A phenylalanine sits among the strands of our target, the Hikeshi-like domain-containing protein from Tulosesus angulatus, in a patch it shares with a leucine, histidines and lysines. Our starting nanobody reaches that patch with its CDR3 loop. All structures and outcomes here come from computation, not experiment.

Target: MASSTTTQTAVTDGSLYLAGFSQVDIPHVALILAINGNIGKLAHVKYISESEEWQYEYKTQNIANSLSLTSLHLIHDASKPGAAPIPSKVLDDFCKTIEVPSASETSQSQCGVWMGQVLHGLVDKGIIAAPASGVDALLSDFVTWAKENRKFATRSKYPNIRA

Starting nanobody: QVQLQESGGGVVGPGGSLRLACAFSGRTASLYIMAWFRQTPGEERDFVAAIRLSSGKTSYGDFVEGRFTITRDNAKNTVNLQMNFLKPEDTADYYCAASYTTYGLDDMQYWGQGTQVTVSS

In silico complex, binder last:
């Protein structure tokens, strides 16, 4: 009897995940490049109301103890034959080339629009494999899953992980 | 910058009610989110409630179970937490927090000094 390969209890070192953070309205969407089970590198854009701009940010992110990280979807499995860990510099250098949303666009959904552009570019450069459903369908499905996954809650629990 | 001052903490019996207030001042026009957190000694900080200031939309930690309500009072420049049906487990220091960013809960920029809530029989 076959078991599902989509269930994970921990991230795989060097693998890349689509990440969802619980917010008041819709999830905040980002990428996490796992360093180990507890931490990774976060690549995302965030809107800064005070300066009225979107900013690209690349930083170390707590996976195990985040207050709002609820959802991880595997998009590059570094443990697979023919796939290698994505170097942190390669990810950061690529993501920072993607134009941040316009300052006039204040909708929280703009982090997802930017993420769509990033994912298309990563596929185009061969850094990740094209998803079977296509980038746009994957991202839409992920946002739906992340929205329903958890509400704002105290986090002493590991995020939900799927493939 | 932004200054936050909590008030309204105190001692109450189980089943009782308290209303916390967070007065905010400074460069507040572009704040995105305000939230309440709580912490007991030796424990991780818990998310209690948040309000998105532009829309008024709210969210609550699971343990709240409909007992607390976060609201904004524009006339007083406060964000309030009405706490009903209090339990001993609600005993904690309660902190107000605020941020300008859409990634606010993991990146809260400003914190108050806290106000103690004690629920005891």
């Amino acid at each position: 009897m076959a078991s599902s390969t989509t269930t994970q209890t921990a991230v795989t070192d060097g693998s890349l995940y689509l990440a969802g953070f619980s917010q008041v309205d819709i999830p905040h969407v980002a990428l996490i490049l796992a360093i180990n089970g507890n931490i990774g590198k976060l690549a995302h854009v965030k809107y800064i109301s005070e300066s009225e701009e979107w900013q690209y940010e690349y930083k170390t992110q707590n996976i195990a103890n985040s207050l709002s990280l609820t959802s991880l979807h595997l998009i590059h499995d570094a443990s697979k034959p023919g796939a290698a860990p994505i170097p942190s510099k390669v990810l950061d250098d690529f993501c920072k080339t993607i134009e941040v949303p316009s300052a006039s666009e204040t909708s929280q959904s703009q982090c997802g629009v930017w993420m769509g552009q990033v994912l298309h570019g990563l596929v185009d450069k061969g850094i990740i494999a094209a998803p079977a459903s296509g980038v746009d369908a994957l991202l839409s499905d992920f946002v739906t899953w992340a929205k329903e996954n958890r509400k704002f809650a105290t986090r002493s629990k590991y995020p939900n992980i799927r493939a | 910058q932004v200054q936050l001052q909590e008030s309204g903490g105190g001692v109450v019996g189980p089943g009782g009610s308290l209303r916390l207030a967070c007065a905010f001042s400074g460069r507040t026009a572009s704040l995105y989110i305000m939230a309440w957190f709580r912490q007991t000694p030796g424990e991780e900080r818990d998310f209690v409630a948040a309000i998105r200031l532009s829309s008024g939309k709210t969210s609550y930690g699971d343990f709240v179970e409909g007992r607390f309500t976060i609201t904004r009072d524009n006339a007083k420049n406060t964000v309030n937490l009405q706490m009903n049906f209090l339990k001993p487990e609600d005993t904690a220091d309660y902190y107000c927090a605020a941020s300008y960013t859409t990634y606010g809960l993991d990146d809260m920029q400003y914190w108050g000094q806290g106000t103690q809530v004690t629920v005891s029989s």

Numbering runs sequentially along each chain, not by an antibody scheme. Mutated residues belong to the nanobody, and their contact partners to the target. Each round is compared with the baseline, the best design so far.

## Round 1

Problem: In CDR3, Tyr103 lies against Phe21, His28, Leu42, His44, Lys46 and Lys59 and hydrogen-bonds to Gln61. Leu105 touches Ser68 and Phe152. Is Tyr103Glu/Leu105Arg predicted to bind more strongly?

Solution: No, more weakly, and no reliable pose emerges. Charges may suit these partly nonpolar surfaces poorly.

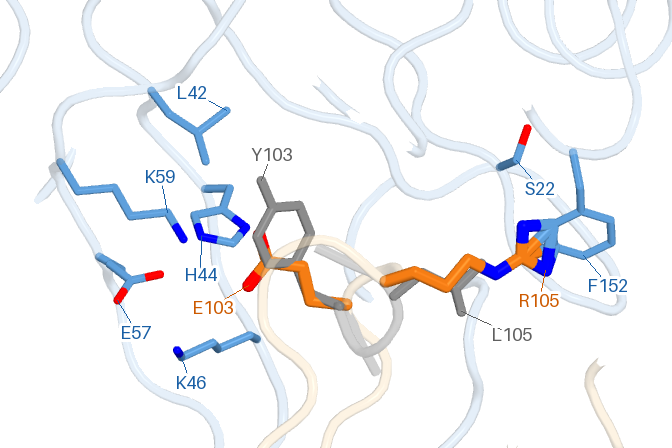
Tyr103Glu/Leu105Arg near target Leu42, Lys46 and Phe152, with old side chains gray, new ones orange and target residues blue. Dashes in these pictures mark polar contacts in a single prediction; the discussion ignores those that don't recur across predictions.

## Round 2

Problem: CDR1's Tyr32 hydrogen-bonds to Gln108, and Ile33 touches Val24. In CDR3, Thr102 pairs backbones with Tyr47, and Gly104 grazes Gln23. What does Tyr32Lys/Ile33Leu/Thr102Arg/Gly104Asp do to binding?

Solution: Predicted binding falls sharply. Without a trustworthy pose, no single mutation can be blamed.

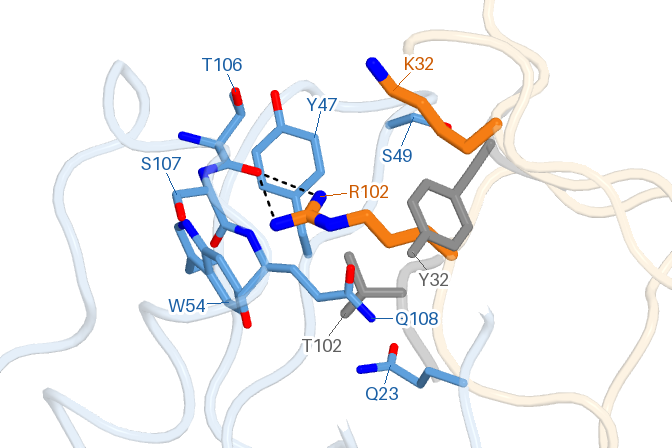
Thr102Arg and Tyr32Lys near target Tyr47 and Gln108.

## Round 3

Problem: Tyr32, Thr102 and Tyr103 reach Gln108, Tyr47 and the Phe21 patch, while CDR3's Asp106 hydrogen-bonds to the Ser66–Ser68 loop. Does Tyr32Arg/Thr102Ser/Tyr103His/Asp106Gly enhance affinity, reduce it or leave it alone?

Solution: It greatly reduces predicted affinity, and the pose is uncertain. Glycine cannot replace aspartate's side-chain bonds, which may contribute.

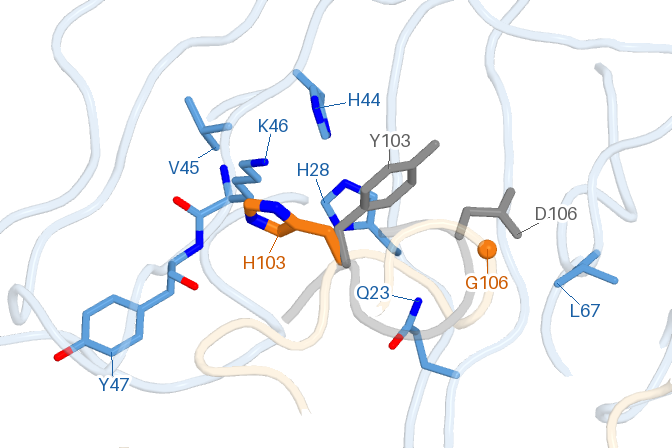
Tyr103His and Asp106Gly, overlaid on the baseline pose, near target His44 and Leu67.

## Round 4

Problem: Ile33 touches Val24, which CDR2's Ala50 only brushes. CDR3's Tyr100 bonds through its backbone to Ser49 and rests on Glu50; Gly104 grazes Gln23. Should we expect weaker binding from Ile33Phe/Ala50Trp/Tyr100Glu/Gly104Ser?

Solution: Yes, weaker binding is expected. Trp50 adds packing around Val24, but Glu100 probably repels Glu50, and the nanobody's Asp106 loses its bonds to Ser68.

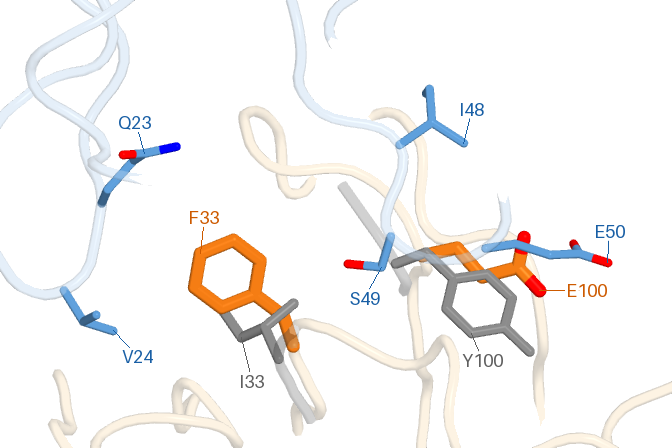
Tyr100Glu and Ile33Phe near target Glu50 and Val24.

## Round 5

Problem: CDR2's Ser59 touches Phe152, and CDR3's Thr101 meets Lys46 and Ile48. Thr102 holds Tyr47, and Tyr103 covers the Phe21 patch. Is Ser59Trp/Thr101Trp/Thr102Tyr/Tyr103Ser predicted to bind more strongly?

Solution: No, far more weakly, with no dependable pose. Large rings may crowd the target's strand.

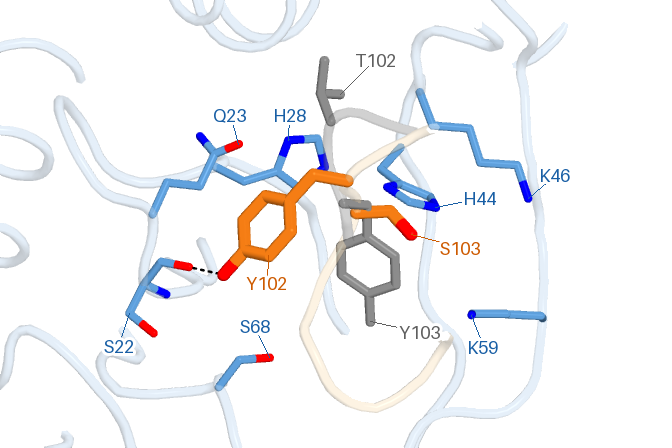
Tyr103Ser and Thr102Tyr near target His28, His44 and Lys46.

## Round 6

Problem: Tyr32 hydrogen-bonds to Gln108. What happens with Tyr32His?

Solution: Predicted binding stays put. Histidine only skims Ser49 and Gln108, suggesting that the hydrogen bond is dispensable.

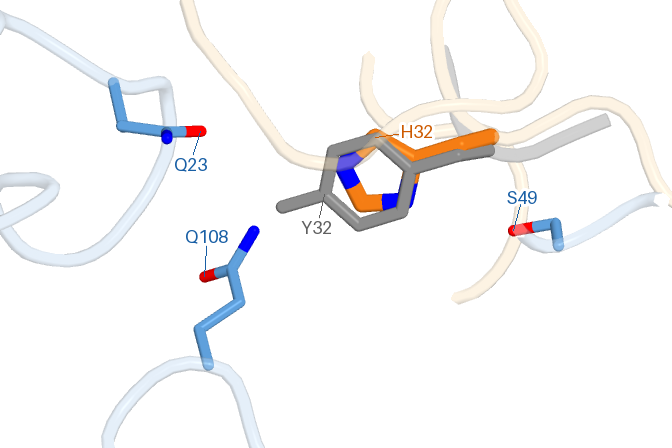
Tyr32His near target Ser49 and Gln108.

## Round 7

Problem: CDR1's Arg27 forms a salt bridge with Glu50, and CDR2's Ser55 brushes Asp25. Tyr100 rests on Ser49 and Glu50, Leu105 on Ser68 and Phe152. How should we classify Arg27Ser/Ser55Gly/Tyr100Leu/Leu105Thr?

Solution: As affinity-reducing, by prediction. Leu100 keeps the backbone bonds, but the salt bridge and the packing at 100 and 105 fade, plausibly explaining the drop.

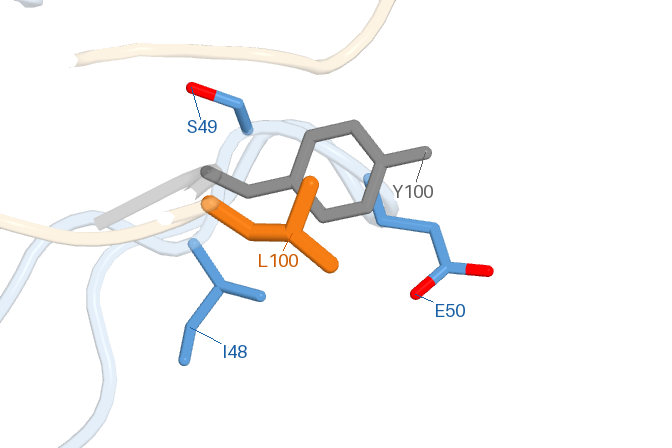
Tyr100Leu near target Ser49 and Glu50.

## Round 8

Problem: Tyr103 spans the Phe21 patch and its neighboring lysines. Should we expect weaker binding from Tyr103Glu alone?

Solution: Yes, the prediction is weaker. Glutamate forms salt bridges with Lys46 and Lys59, but sits near Glu57 and leaves the nonpolar patch, while the nanobody's Asp107 trades Lys46 for Lys59. The new bridges apparently do not cover the costs.

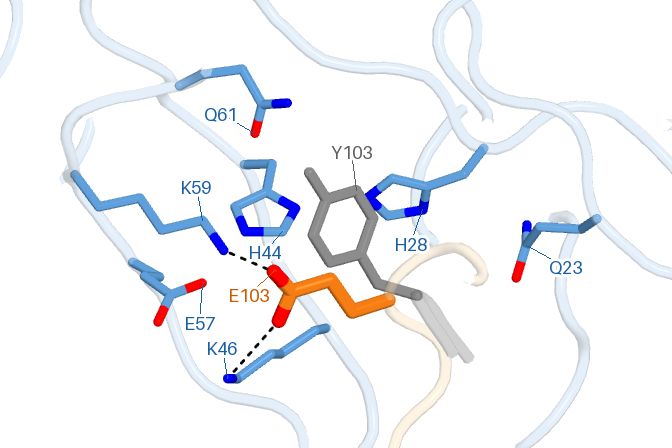
Tyr103Glu near target Lys46, Glu57 and Lys59.

## Round 9

Problem: Thr101, Thr102 and Tyr103 run along Lys46–Ile48, while CDR3's Gln109 has no steady partner. Is Thr101Ser/Thr102Ser/Tyr103Asn/Gln109Glu predicted to bind more strongly?

Solution: No, it appears comparable. Ser102 preserves the Tyr47 bonds, while Asn103 keeps only Lys46. Gains and losses may be cancelling.

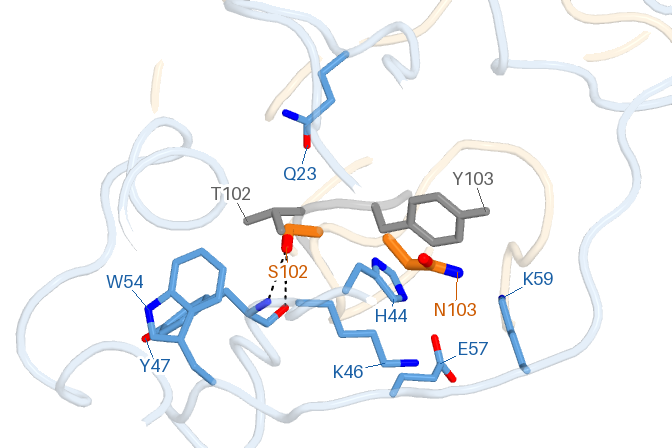
Tyr103Asn and Thr102Ser near target Lys46 and Tyr47.

## Round 10

Problem: Thr102 lies against Tyr47 and hydrogen-bonds to its backbone. What does Thr102Ser do alone?

Solution: Predicted binding increases, making this the baseline. Serine keeps those contacts, and the nanobody's Tyr32 settles onto Tyr47 and Ser49. Dropping a methyl group may allow a closer fit.

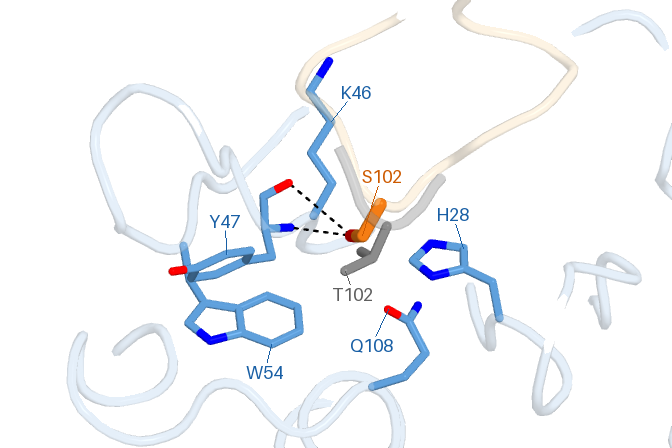
Thr102Ser near target Tyr47 and Trp54.

## Round 11

Problem: Ser102 now makes the bonds to Tyr47. Is Ser102Tyr enhancing, reducing or neutral?

Solution: It reduces predicted affinity. Tyrosine reaches Gln23 and Gln108 but gives up the backbone pairing with Tyr47, probably because the ring is too large there.

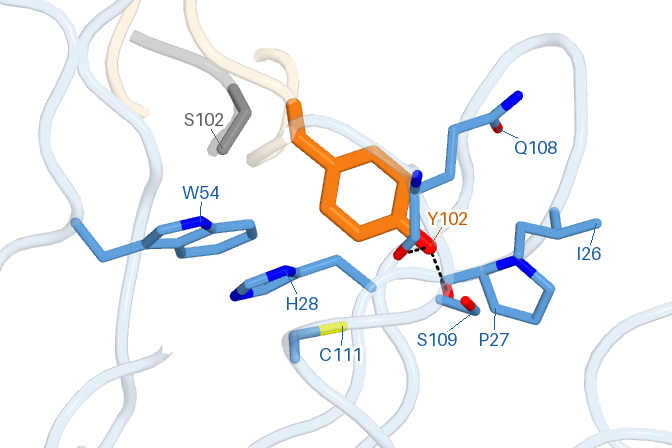
Ser102Tyr near target Trp54 and Gln108.

## Round 12

Problem: CDR1's Ser30 bonds through its backbone to Ser49, and Thr101 presses on Lys46 and Ile48. Should we expect weaker binding from Ser30Thr/Thr101Ser?

Solution: No, better binding is expected, and both mutations join the baseline. Thr30 keeps its bond and Ser101 touches the strand more lightly, so the contacts do not explain the gain.

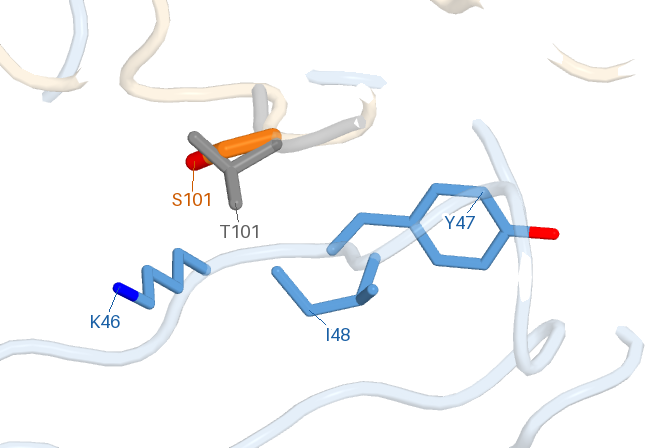
Thr101Ser near target Lys46 and Ile48.

## Round 13

Problem: Tyr100 contacts Ser49 and Glu50, and Gly104 grazes Gln23. Is Tyr100His/Gly104Leu predicted to bind more strongly?

Solution: No, far more weakly. His100 preserves the contacts and Leu104 reaches Phe21, but the nanobody's Asp107 loses its Lys46 salt bridge. Leucine may be competing with neighboring Tyr103 for room.

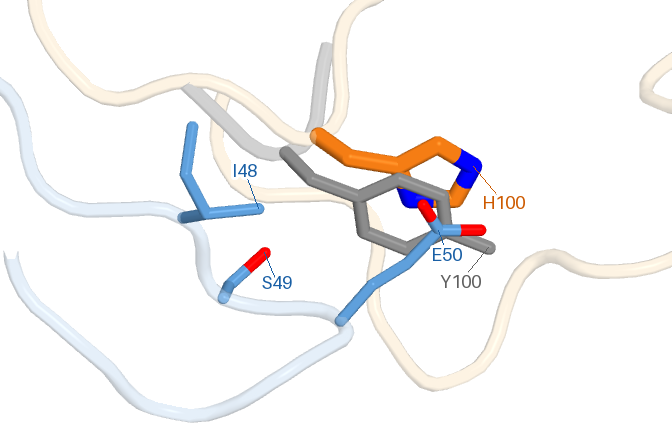
Tyr100His near target Ser49 and Glu50.

## Round 14

Problem: Leu105 now contacts Gln23 and Ser68, while Asp106 hydrogen-bonds to Gln61, Ser66 and Ser68. What happens with Leu105Phe/Asp106Ser?

Solution: Predicted binding drops steeply. Phe105 lies against Ser22, Gln23 and Ser68, but Ser106 bonds only to Ser68. Losing the carboxylate's network is the likelier cause.

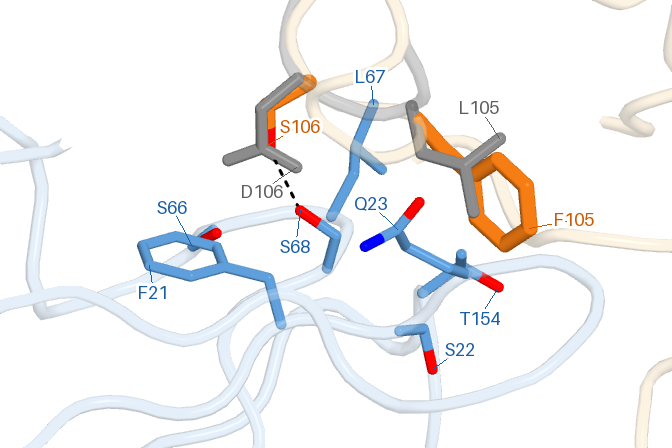
Leu105Phe/Asp106Ser near target Gln23, Ser66 and Ser68.

## Round 15

Problem: Ala50 brushes Val24, and Ser101 skims Lys46–Ile48. How should we classify Ala50Leu/Ser101Asp?

Solution: As affinity-reducing, by prediction. Leu50 meets Val24 and Asp101 forms a salt bridge with Lys46, but the nanobody's Asp107 loses its own. The bridge seems merely to change hands.

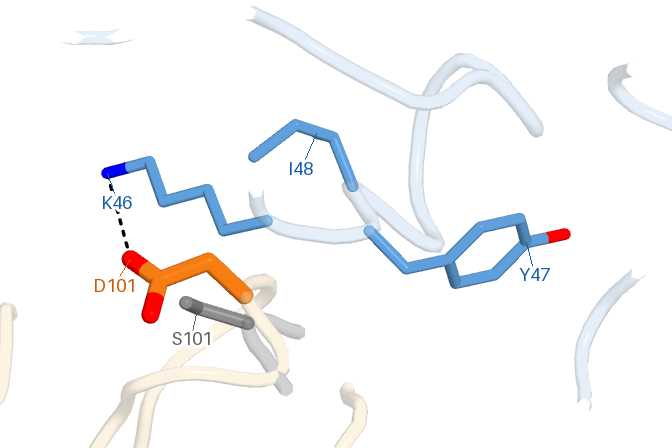
Ser101Asp near target Lys46 and Ile48.

## Round 16

Problem: Thr30 bonds to Ser49, while Tyr103 covers the Phe21 patch and bonds to Gln61. Should we expect weaker binding from Thr30Asn/Tyr103Asn?

Solution: Yes, much weaker binding is expected. Asn30 keeps its bond, but Asn103 touches only His44 and Lys46. Uncovering the patch may hurt, though Round 9 tolerated the same asparagine among different mutations.

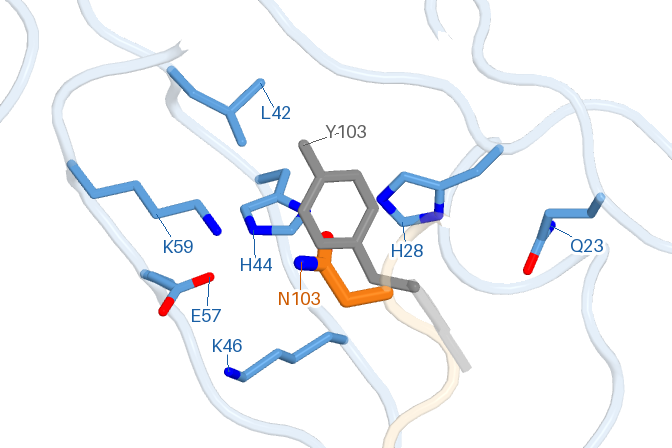
Tyr103Asn near target Leu42, His44 and Lys46.

## Round 17

Problem: CDR3's Ser99 has no steady partner, Tyr103 occupies the Phe21 patch, Gly104 grazes Gln23, and Leu105 contacts Gln23 and Ser68. Is Ser99Met/Tyr103Gly/Gly104Leu/Leu105Phe predicted to bind more strongly?

Solution: Yes, far more strongly, and it becomes the baseline. Leu104 takes over Phe21, Leu42, His44 and Gln61. Gly103's backbone bonds to Gln23, Phe105 lies against Ser22, Gln23 and Ser68, and Met99 brushes Gln23.

Glycine plausibly frees the space that leucine lacked in Round 13, although no mutation can be credited alone. The gain comes despite the nanobody's Asp107 losing its Lys46 bridge.

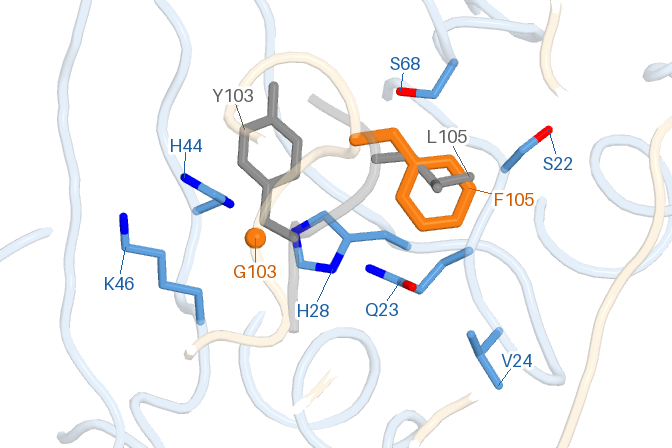
Tyr103Gly and Leu105Phe near target Gln23, His44 and Ser68.

## Round 18

Problem: In CDR2, Ile51 brushes Val24, and Arg52 hydrogen-bonds to Gln108 and the Val24 backbone. Ser101 touches Ile48, and Phe105 covers Ser22, Gln23 and Ser68. What does Ile51His/Arg52Met/Ser101Phe/Phe105Val do?

Solution: Predicted binding falls sharply. Phe101 adds contact with Lys46, but Met52 loses arginine's hydrogen bonds, Val105 leaves Ser22 and Gln23, and the nanobody's Leu104 slips off Leu42. These losses probably add up.

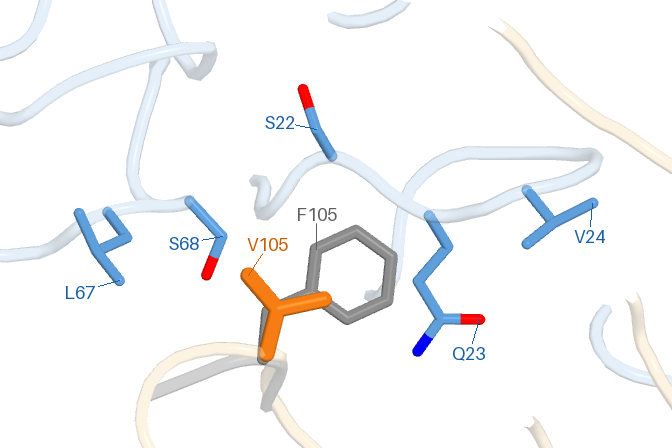
Phe105Val near target Gln23, Leu67 and Ser68.

## What this target wants

The best design comes from Round 17 and carries Ser30Thr/Ser99Met/Thr101Ser/Thr102Ser/Tyr103Gly/Gly104Leu/Leu105Phe. Its interface is confidently modelled, and its predicted binding far exceeds the starting nanobody's.

Final nanobody: QVQLQESGGGVVGPGGSLRLACAFSGRTATLYIMAWFRQTPGEERDFVAAIRLSSGKTSYGDFVEGRFTITRDNAKNTVNLQMNFLKPEDTADYYCAAMYSSGLFDDMQYWGQGTQVTVSS

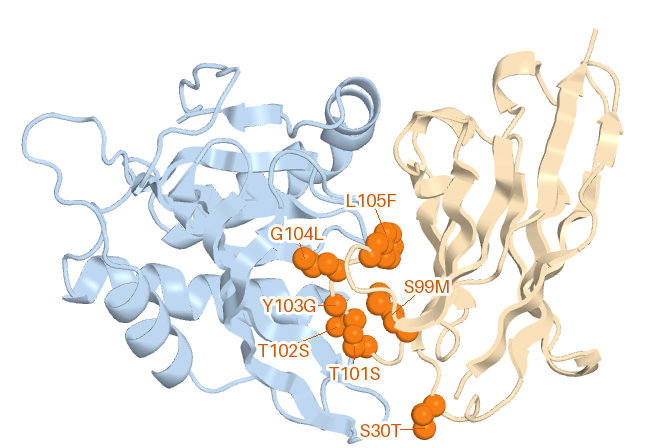
The final complex, with the target pale blue, the nanobody pale orange and changed side chains as orange spheres.

The predictions favor a CDR3 that pairs its backbone with target Tyr47 and Ser49, using tyrosine at 100 and small serines at 101 and 102. They favor nonpolar cover for target Phe21, Leu42 and His44, best supplied here by Leu104 alongside Gly103 and Phe105.

Around that core, the favored design keeps Asp106 bonded to the target's Ser66–Ser68 loop and Arg52 to its Val24 backbone and Gln108. Position 32 appears to accept histidine as well as tyrosine.

The predictions discourage bulk at 102, acids near target Glu50 or Glu57, and shrinking residue 103 without covering the patch another way. New salt bridges to target Lys46 bring no predicted gain in either design that forms them.